Side-chain substitutions in a minibinder against single-stranded DNA-binding protein

The target is single-stranded DNA-binding protein from the FCB group.

Target sequence: MSAAFSLRGGQSAERSLECPAAHSTHSLRSEDRMSELRMPAINQVALAGRLVQDPEFRITDNGTARLTSRIAVNRAYRDRNDEWQEETSFFNIVVWRQLAERLADRLEKGTPVFLSGRLRSYSWRDDDENSHYLVEIQARTLQVLERIPSGANGTAQADGEIEDEVETESEELELAA

Starting minibinder sequence: QPPVTEKQFENLVKSFRAMMKSDGLSEEQQEEIVQRLRERYPSSTEQEMFDYFQDLLYEALNQ

Structure prediction before any mutation:
């Protein structure tokens, strides 16, 4: 992973922590606003993947629609021996309001989607003093991805490109698992 | 799964108040949500209480 994250001044907190001279040589002035970092409100996620369960849909007491599911996100990479490896991550997603209403009968287990949104966490304790921690992706956008029929492919002809794309489709079937 | 007990409810509400305060809800909003939760807890499981809390919290934050 490249260190491109280090190019963002406010997001280089790790470099600030690993540069003790910046902590030890700077004297704080009487201007409190100059001595305190005001953290930017950045919380964004964009993911593509497949749903691993049929969505749960309900309407709240006040008539607000809520839809939940879970997304599987695959990552392929080459390891040190130049061999392909795969990693799958699972995330809970929630959709609210009009987007939930529009999606209520369009999503099912296996549906390929692209979404964007933000993370929200919850933390609580029960009577056994066990702590619970949950993170959800609150989707602001969610698009159902559709396979383009082979005859509609802008560069594909019915003769040759379809057979090659069928092999590609076999790889997509593996991702659905 | 059995309904939450009074002790379980008290523990859940303590946690939920901390989250509501962190989200910037007013004392009045927090009291209203707690009262709605109180009306439901005698017949609700822990998961149902949490689901209902999520609904109420979302609606309060997006008024």
């Amino acid at each position: 992973m490249s260190a491109a994250f280090s190019l963002r001044g406010g997001q280089s907190a790790e470099r600030s922590l690993e540069c003790p001279a910046a902590h030890s040589t700077h004297s704080l002035r009487s201007e409190d606003r100059m001595s305190e970092l005001r953290m930017p409100a950045i919380n964004q996620v964009a993911l593509a993947g497949r749903l691993v369960q049929d969505p749960e849909f309900r309407i709240t007491d006040n008539g607000t629609a809520r839809l939940t599911s879970r997304i599987a996100v695959n990552r392929a990479y080459r390891d040190r021996n130049d061999e392909w490896q795969e990693e799958t991550s699972f995330f809970n997603i929630v959709v609210w309001r009009q987007l939930a209403e529009r999606l209520a009968d369009r999503l099912e287990k296996g549906t390929p989607v692209f979404l964007s949104g933000r993370l929200r966490s919850y933390s609580w304790r029960d009577d056994d003093e066990n702590s619970h921690y949950l993170v959800e992706i609150q989707a602001r956008t969610l698009q159902v991805l559709e396979r383009i029929p082979s005859g509609a492919n802008g560069t594909a002809q019915a003769d040759g490109e379809i057979e090659d794309e069928v092999e590609t489709e076999s790889e997509e079937l593996e991702l659905a698992a | 799964q059995p309904p939450v007990t009074e002790k379980q409810f008290e523990n859940l509400v303590k946690s939920f108040r901390a989250m509501m305060k962190s989200d910037g809800l007013s004392e009045e909003q927090q009291e209203e949500i707690v009262q709605r939760l109180r009306e439901r807890y005698p017949s609700s499981t822990e998961q149902e209480m949490f689901d209902y809390f999520q609904d109420l919290l979302y609606e309060a934050l997006n008024q």

All structures and substitution effects described here come from computational prediction, not from measurement.

1. N11R/L12Y/D51L/N62L underperforms the starting design in silico by a wide margin. Originally, binder Asn11 and Leu12 rest against target Asp126 and Trp124, binder Asp51 has a backbone hydrogen bond with target Arg58, and binder Asn62 grazes target Arg97. The variant cannot be placed reliably on the target, so its contacts are unknown and no single substitution can be blamed. The starting design remains the parent.

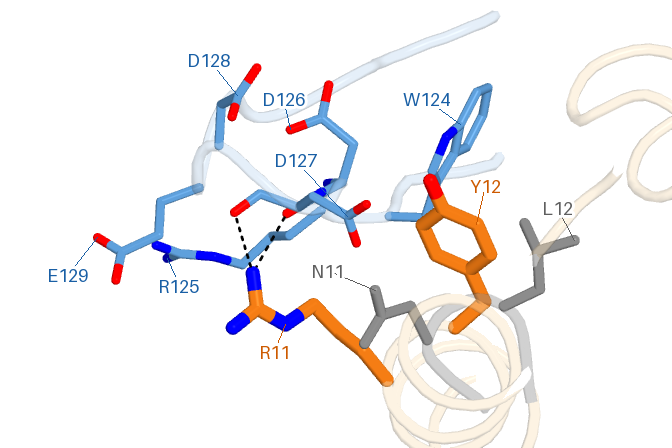
N11R/L12Y near target residues Trp124 to Glu129, with old side chains in gray, new ones in orange and target residues in blue. These views use one predicted model apiece and draw its polar contacts as dashes; the text goes by what most predictions agree on, which may be fewer bonds.

2. R40K leaves predicted binding essentially unchanged. Arg40, in the binder's second helix, forms a salt bridge with target Asp61, and lysine forms the same bridge. Either positive side chain appears to serve, and the parent keeps arginine.

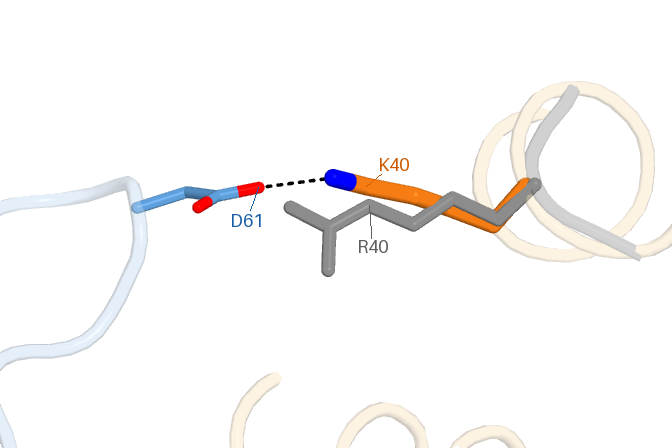
R40K beside target Asp61, with the old binder laid onto the new pose.

3. With F16I, predicted affinity is lower. Phe16 in the binder's first helix lies against target Trp124, whereas isoleucine makes no lasting contact, probably because the shorter, branched side chain lacks the ring's reach. New contacts from binder Lys7 to target Asp127 and binder Phe53 to target Tyr122 evidently do not compensate. Phe16 stays.

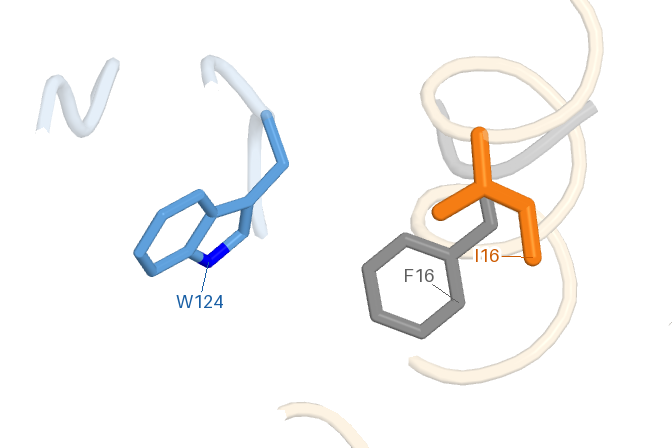
F16I beside target Trp124.

4. F50V outperforms the parent in silico and is carried forward. Phe50 in the binder's third helix touches target Tyr122, Trp124 and Leu134, while valine retains only Trp124. Binder Glu59 gains contact with target Thr64, but binder Met19 leaves target Ser123, and hydrogen bonds from binder Asp51 and Gln54 to target Arg58 and Glu136 disappear. These contacts do not explain the gain, though a smaller side chain may let the helix settle more comfortably against the target's strands.

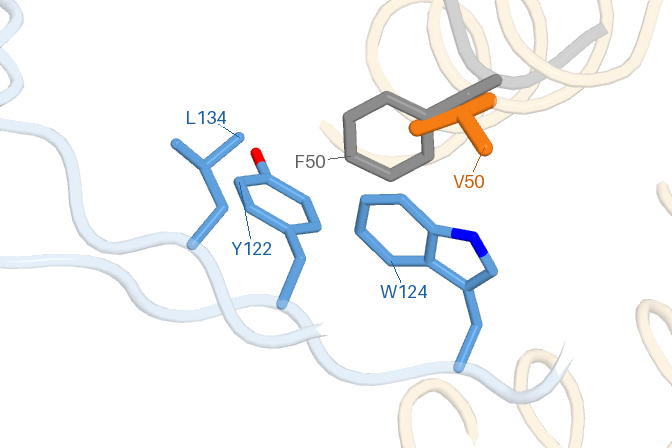
F50V with target Tyr122, Trp124 and Leu134.

5. E46R makes the modelled interaction much weaker and is discarded. Glu46 in the binder's third helix hydrogen-bonds to target Trp124 while sitting close to the similarly charged target Asp126. Arginine turns that apparent repulsion into a salt bridge but loses the hydrogen bond. A carboxylate can accept a hydrogen bond from tryptophan and an arginine side chain cannot, so this bond may matter more than pairing the charges.

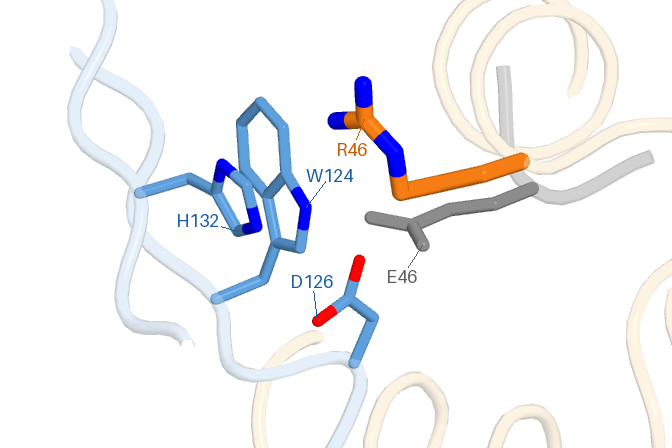
E46R with target Trp124, Asp126 and His132.

6. S15M/D23E/V50Y/Y52L is predicted to be very harmful, and the parent stands. In the parent, Ser15 touches target Trp124 and hydrogen-bonds to the backbone of target Arg125. Binder Asp23 pairs with target Arg120, binder Val50 meets target Trp124, and binder Tyr52 brushes target Asp61. The variant has no trustworthy binding geometry. Methionine's inability to replace serine's hydroxyl and the return of a large ring at position 50 are both plausible causes, but neither is isolated.

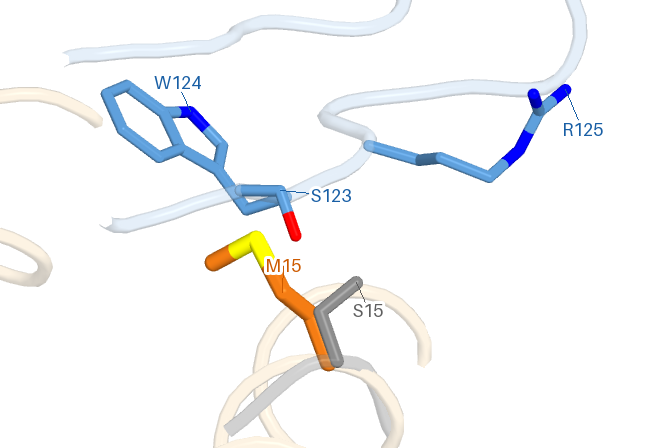
S15M near target Ser123, Trp124 and Arg125, with the variant laid onto the earlier design's pose.

7. Q54K improves predicted binding and becomes part of the parent. Gln54 in the binder's third helix hydrogen-bonds to target Arg66 and leans on target Tyr122. Lysine keeps the tyrosine contact and adds a salt bridge to target Glu136. It also puts a positive charge near Arg66 in place of the hydrogen bond, but the new ion pair seems to outweigh that cost.

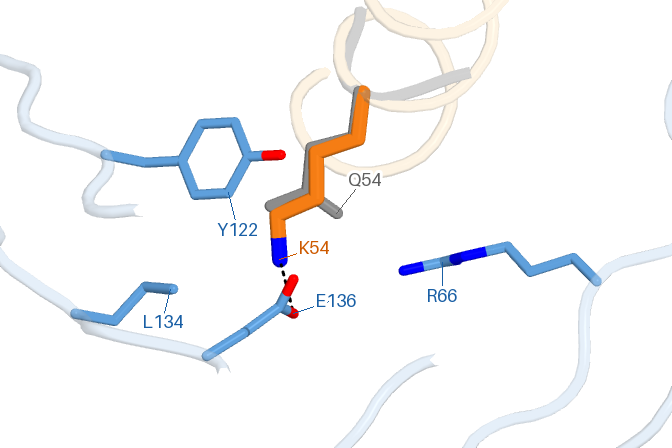
Q54K among target Arg66, Tyr122, Leu134 and Glu136.

8. For Q8H/N11I/S15D/E32Q, predicted affinity is higher, and all four substitutions are kept. In the binder's first helix, Gln8 has no stable partner, whereas His8 hydrogen-bonds to the backbone of target Arg125 and Asp127 and lies against Asp126 and Asp127. Binder Ile11 trades asparagine's contact with target Asp126 for Arg125 and Glu129. Binder Asp15 preserves serine's contacts and adds a salt bridge to target Arg125. Binder position 32 stays off the interface, while binder Glu46 now nestles against target Trp124 and escapes its close charge repulsion with Asp126. A better grip around target Arg125 is the likely explanation, although this trial alone cannot divide the credit.

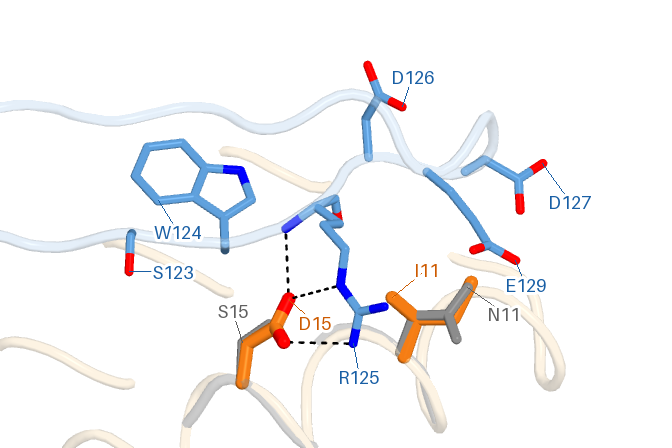
N11I/S15D near target Trp124, Arg125, Asp126 and Glu129, with the old binder laid onto the new pose.

9. E28D is predicted to be harmless but brings no gain, so it is not adopted. Position 28 in the binder's second helix has no persistent target contact with either acid, which fits the indifference to side-chain length.

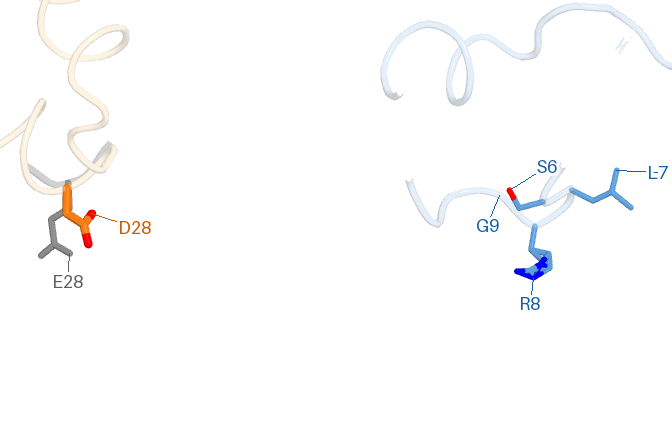
E28D with target Ser6, Leu7, Arg8 and Gly9.

10. Predicted binding is reduced by E28K/E31M/E59D/L61Y, and the parent is retained. Glu59 in the binder's third helix hydrogen-bonds to target Thr60, Asn62 and Thr64. The shorter aspartate loses the Thr60 bond and the snug fit against Thr64, which may account for the decline despite a new salt bridge from binder Arg36 to target Asp61. Binder positions 28 and 31 remain out of contact, and position 61 only skims target Arg120 as either residue.

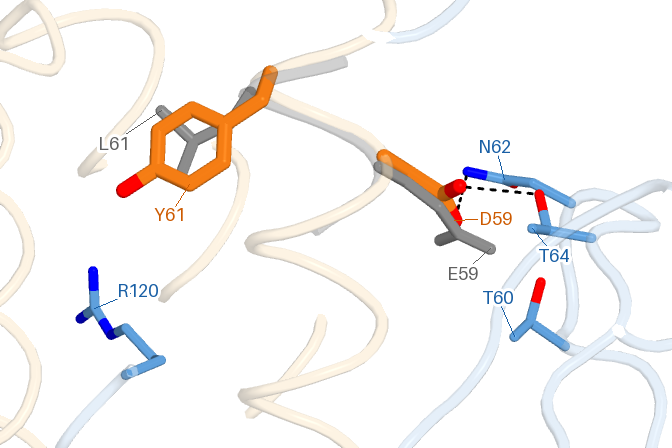
E59D/L61Y with target Thr60, Asn62, Thr64 and Arg120.

11. Q29M/E31D/Q32I/K54N severely underperforms in silico and is dropped. The three second-helix positions engage the target neither before nor after. Binder Lys54, however, lies along target Tyr122 and Leu134 and pairs with Glu136, while asparagine has only glancing contact with target Trp96, Arg118 and Arg120. The binder shifts, and its Glu59 no longer rests on target Thr64. Losing both length and charge at position 54 is the likeliest cause.

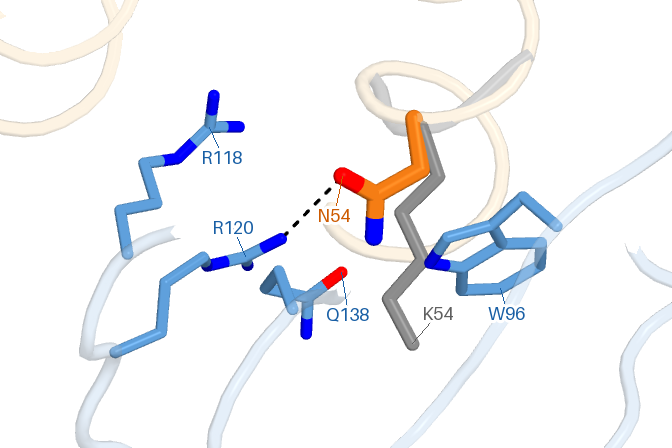
K54N with target Trp96, Arg118, Arg120 and Gln138, the old binder laid onto the new pose.

12. With T5H/I11W/E28M/Q29I, the modelled interaction gets far weaker, so none is kept. Binder Ile11 contacts target Arg125 and Glu129, but tryptophan leaves Arg125 for Asp127, and binder Glu46 again sits near the negative charge of target Asp126. Binder loop position 5 loses a faint contact with target Asp127, while positions 28 and 29 remain unengaged. Excess bulk at position 11 is a reasonable but unproven explanation.

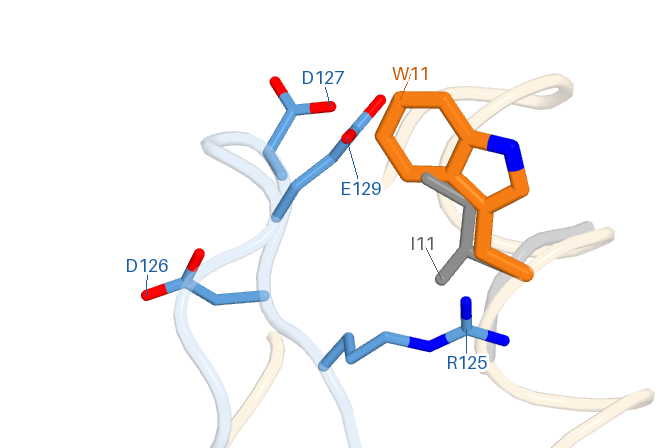
I11W with target Arg125, Asp126, Asp127 and Glu129.

13. K7N makes no appreciable difference to predicted affinity. Although it neighbors His8 in the binder's first helix, position 7 holds no regular target contact here as lysine or asparagine. Its charge appears dispensable, and the parent keeps Lys7.

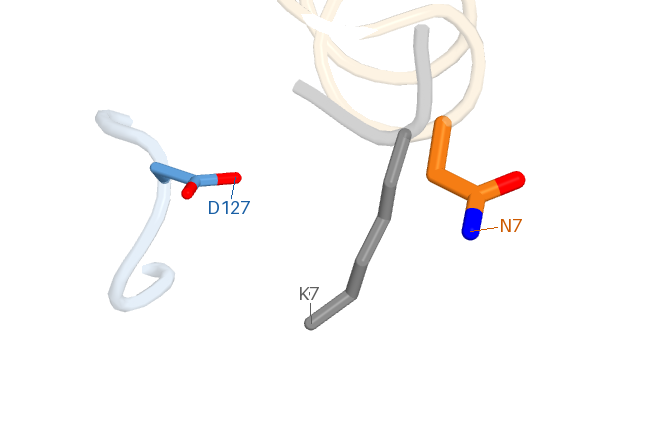
K7N near target Asp127.

14. After I11L, predicted binding is about the same, and isoleucine stays. Binder Leu11 touches the same target residues, Arg125 and Glu129. Both have methylene groups beneath their charged tips, which may suit a medium aliphatic partner however it is branched.

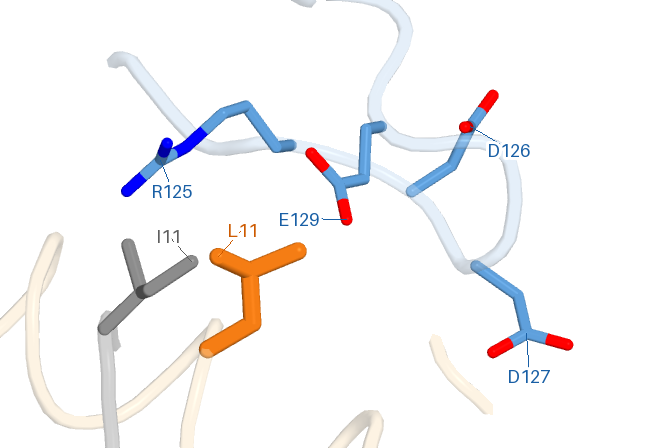
I11L with target Arg125, Asp126, Asp127 and Glu129.

15. D15G/M19P/Q29I/E59L gives a much lower predicted affinity and is rejected. Binder Gly15 gives up aspartate's salt bridge and backbone hydrogen bond to target Arg125, and binder Pro19 loses methionine's contact with target Tyr122. Binder Leu59 still touches target Asn62 but makes none of glutamate's hydrogen bonds, while position 29 has no partner. Glycine and proline may also destabilize the first helix, consistent with binder His8 losing its bond to target Arg125. Any of these losses could contribute.

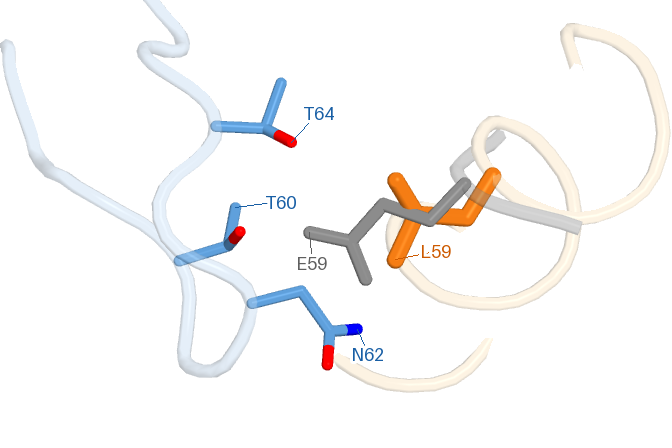
E59L with target Thr60, Asn62 and Thr64.

16. K21D/Q29W/Y58L/Q63F sharply reduces predicted binding, leaving the parent in place. Tyr58 in the binder's third helix sits against target Thr64, Trp96 and Arg97 and hydrogen-bonds to Arg97. Leucine loses that bond and the Thr64 contact. Nearby, binder Asp55 loses its salt bridge to target Arg66, and binder Glu59 its bonds to target Thr60 and Thr64. The binder's terminal Phe63 newly reaches target Arg118 and Gln138, while its positions 21 and 29 make no lasting contact. Tyrosine may support the surrounding polar network, though Y58L is not tested alone.

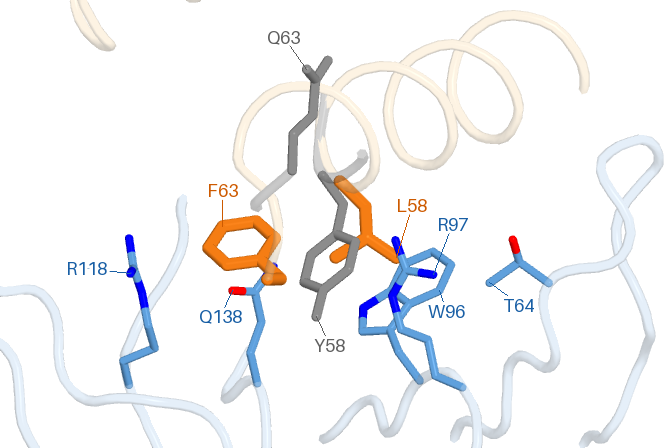
Y58L/Q63F with target Thr64, Trp96, Arg97, Arg118 and Gln138, the old binder laid onto the new pose.

17. H8Q is predicted to be harmful, so His8 stays. Binder Gln8 touches target Asp127 but lacks histidine's hydrogen bonds to the target backbone. Binder Ile11 also loses contact with target Glu129, and binder Glu46 its close fit against target Trp124. Because this reverses just one substitution from trial 8, it shows that histidine itself contributes to the predicted binding, perhaps by holding this target segment against the binder.

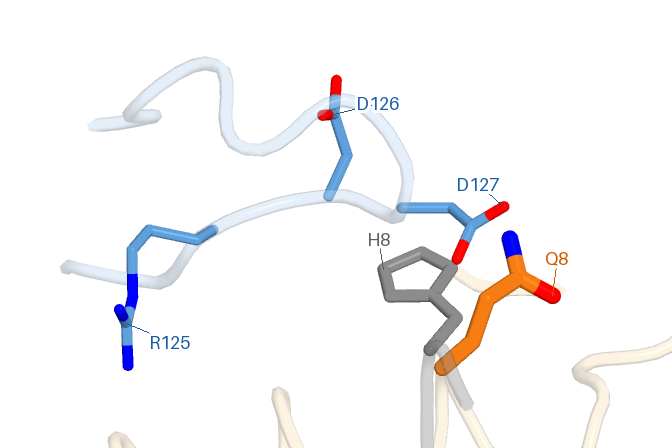
H8Q with target Arg125, Asp126 and Asp127.

18. E28Q leaves the modelled interaction about as strong as before and is not adopted. Neither side chain engages the target. Together with E28D, this suggests that binder position 28 needs neither glutamate's exact length nor its charge.

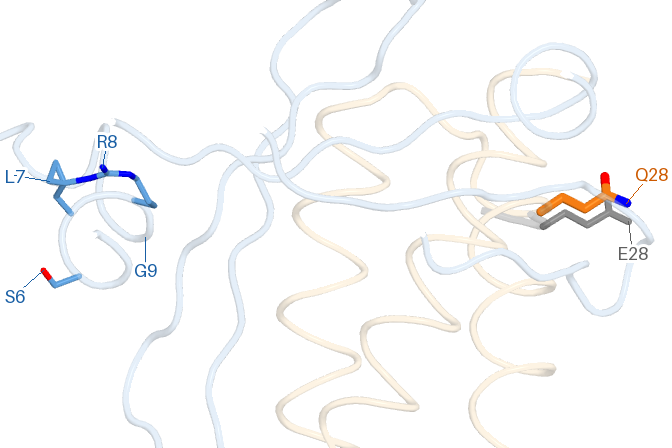
E28Q with target Ser6, Leu7, Arg8 and Gly9.

The best design overall is the parent established in trial 8. It carries Q8H/N11I/S15D/E32Q/F50V/Q54K, has a confidently predicted interface and far outperforms the starting design in silico.

Final sequence: QPPVTEKHFEILVKDFRAMMKSDGLSEEQQEQIVQRLRERYPSSTEQEMVDYFKDLLYEALNQ

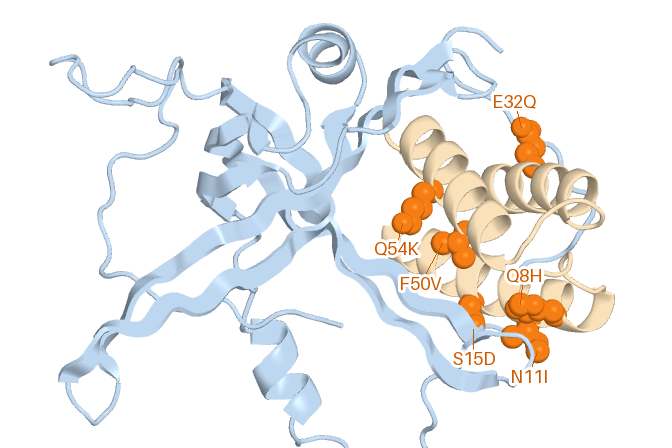
The whole final complex, with the target in pale blue, the binder in pale orange and side chains that differ from the start as orange spheres.

The predictions favor a binder whose first and third helices cover target Tyr122 and Trp124 and surround them with polar contacts. On the first helix, that means histidine at 8 to bond with the target backbone, isoleucine or leucine at 11, and probably aspartate at 15 to pair with target Arg125. Binder Leu12 and Met19 supply hydrophobic contact, and phenylalanine is preferred to isoleucine at 16, although it has no persistent target contact in the final model.

On the third helix, the predictions favor a hydrogen-bond acceptor such as glutamate at 46, compact valine at 50, and lysine at 54 to reach target Glu136. Binder Asp55, Tyr58 and Glu59 form a network with target Arg58, Thr60, Asn62, Thr64, Arg66 and Arg97 that appears worth preserving, though none is tested alone. On the second helix, either arginine or lysine at 40 pairs with target Asp61, and conservative substitutions at 28 offer nothing.

The modelled results argue against arginine at 46, even with its new salt bridge, and against aromatic bulk at 50. With less certainty, because the substitutions come in groups, they also disfavor tryptophan at 11, glycine or proline within the first helix, and shorter or nonpolar replacements at 54, 58 and 59.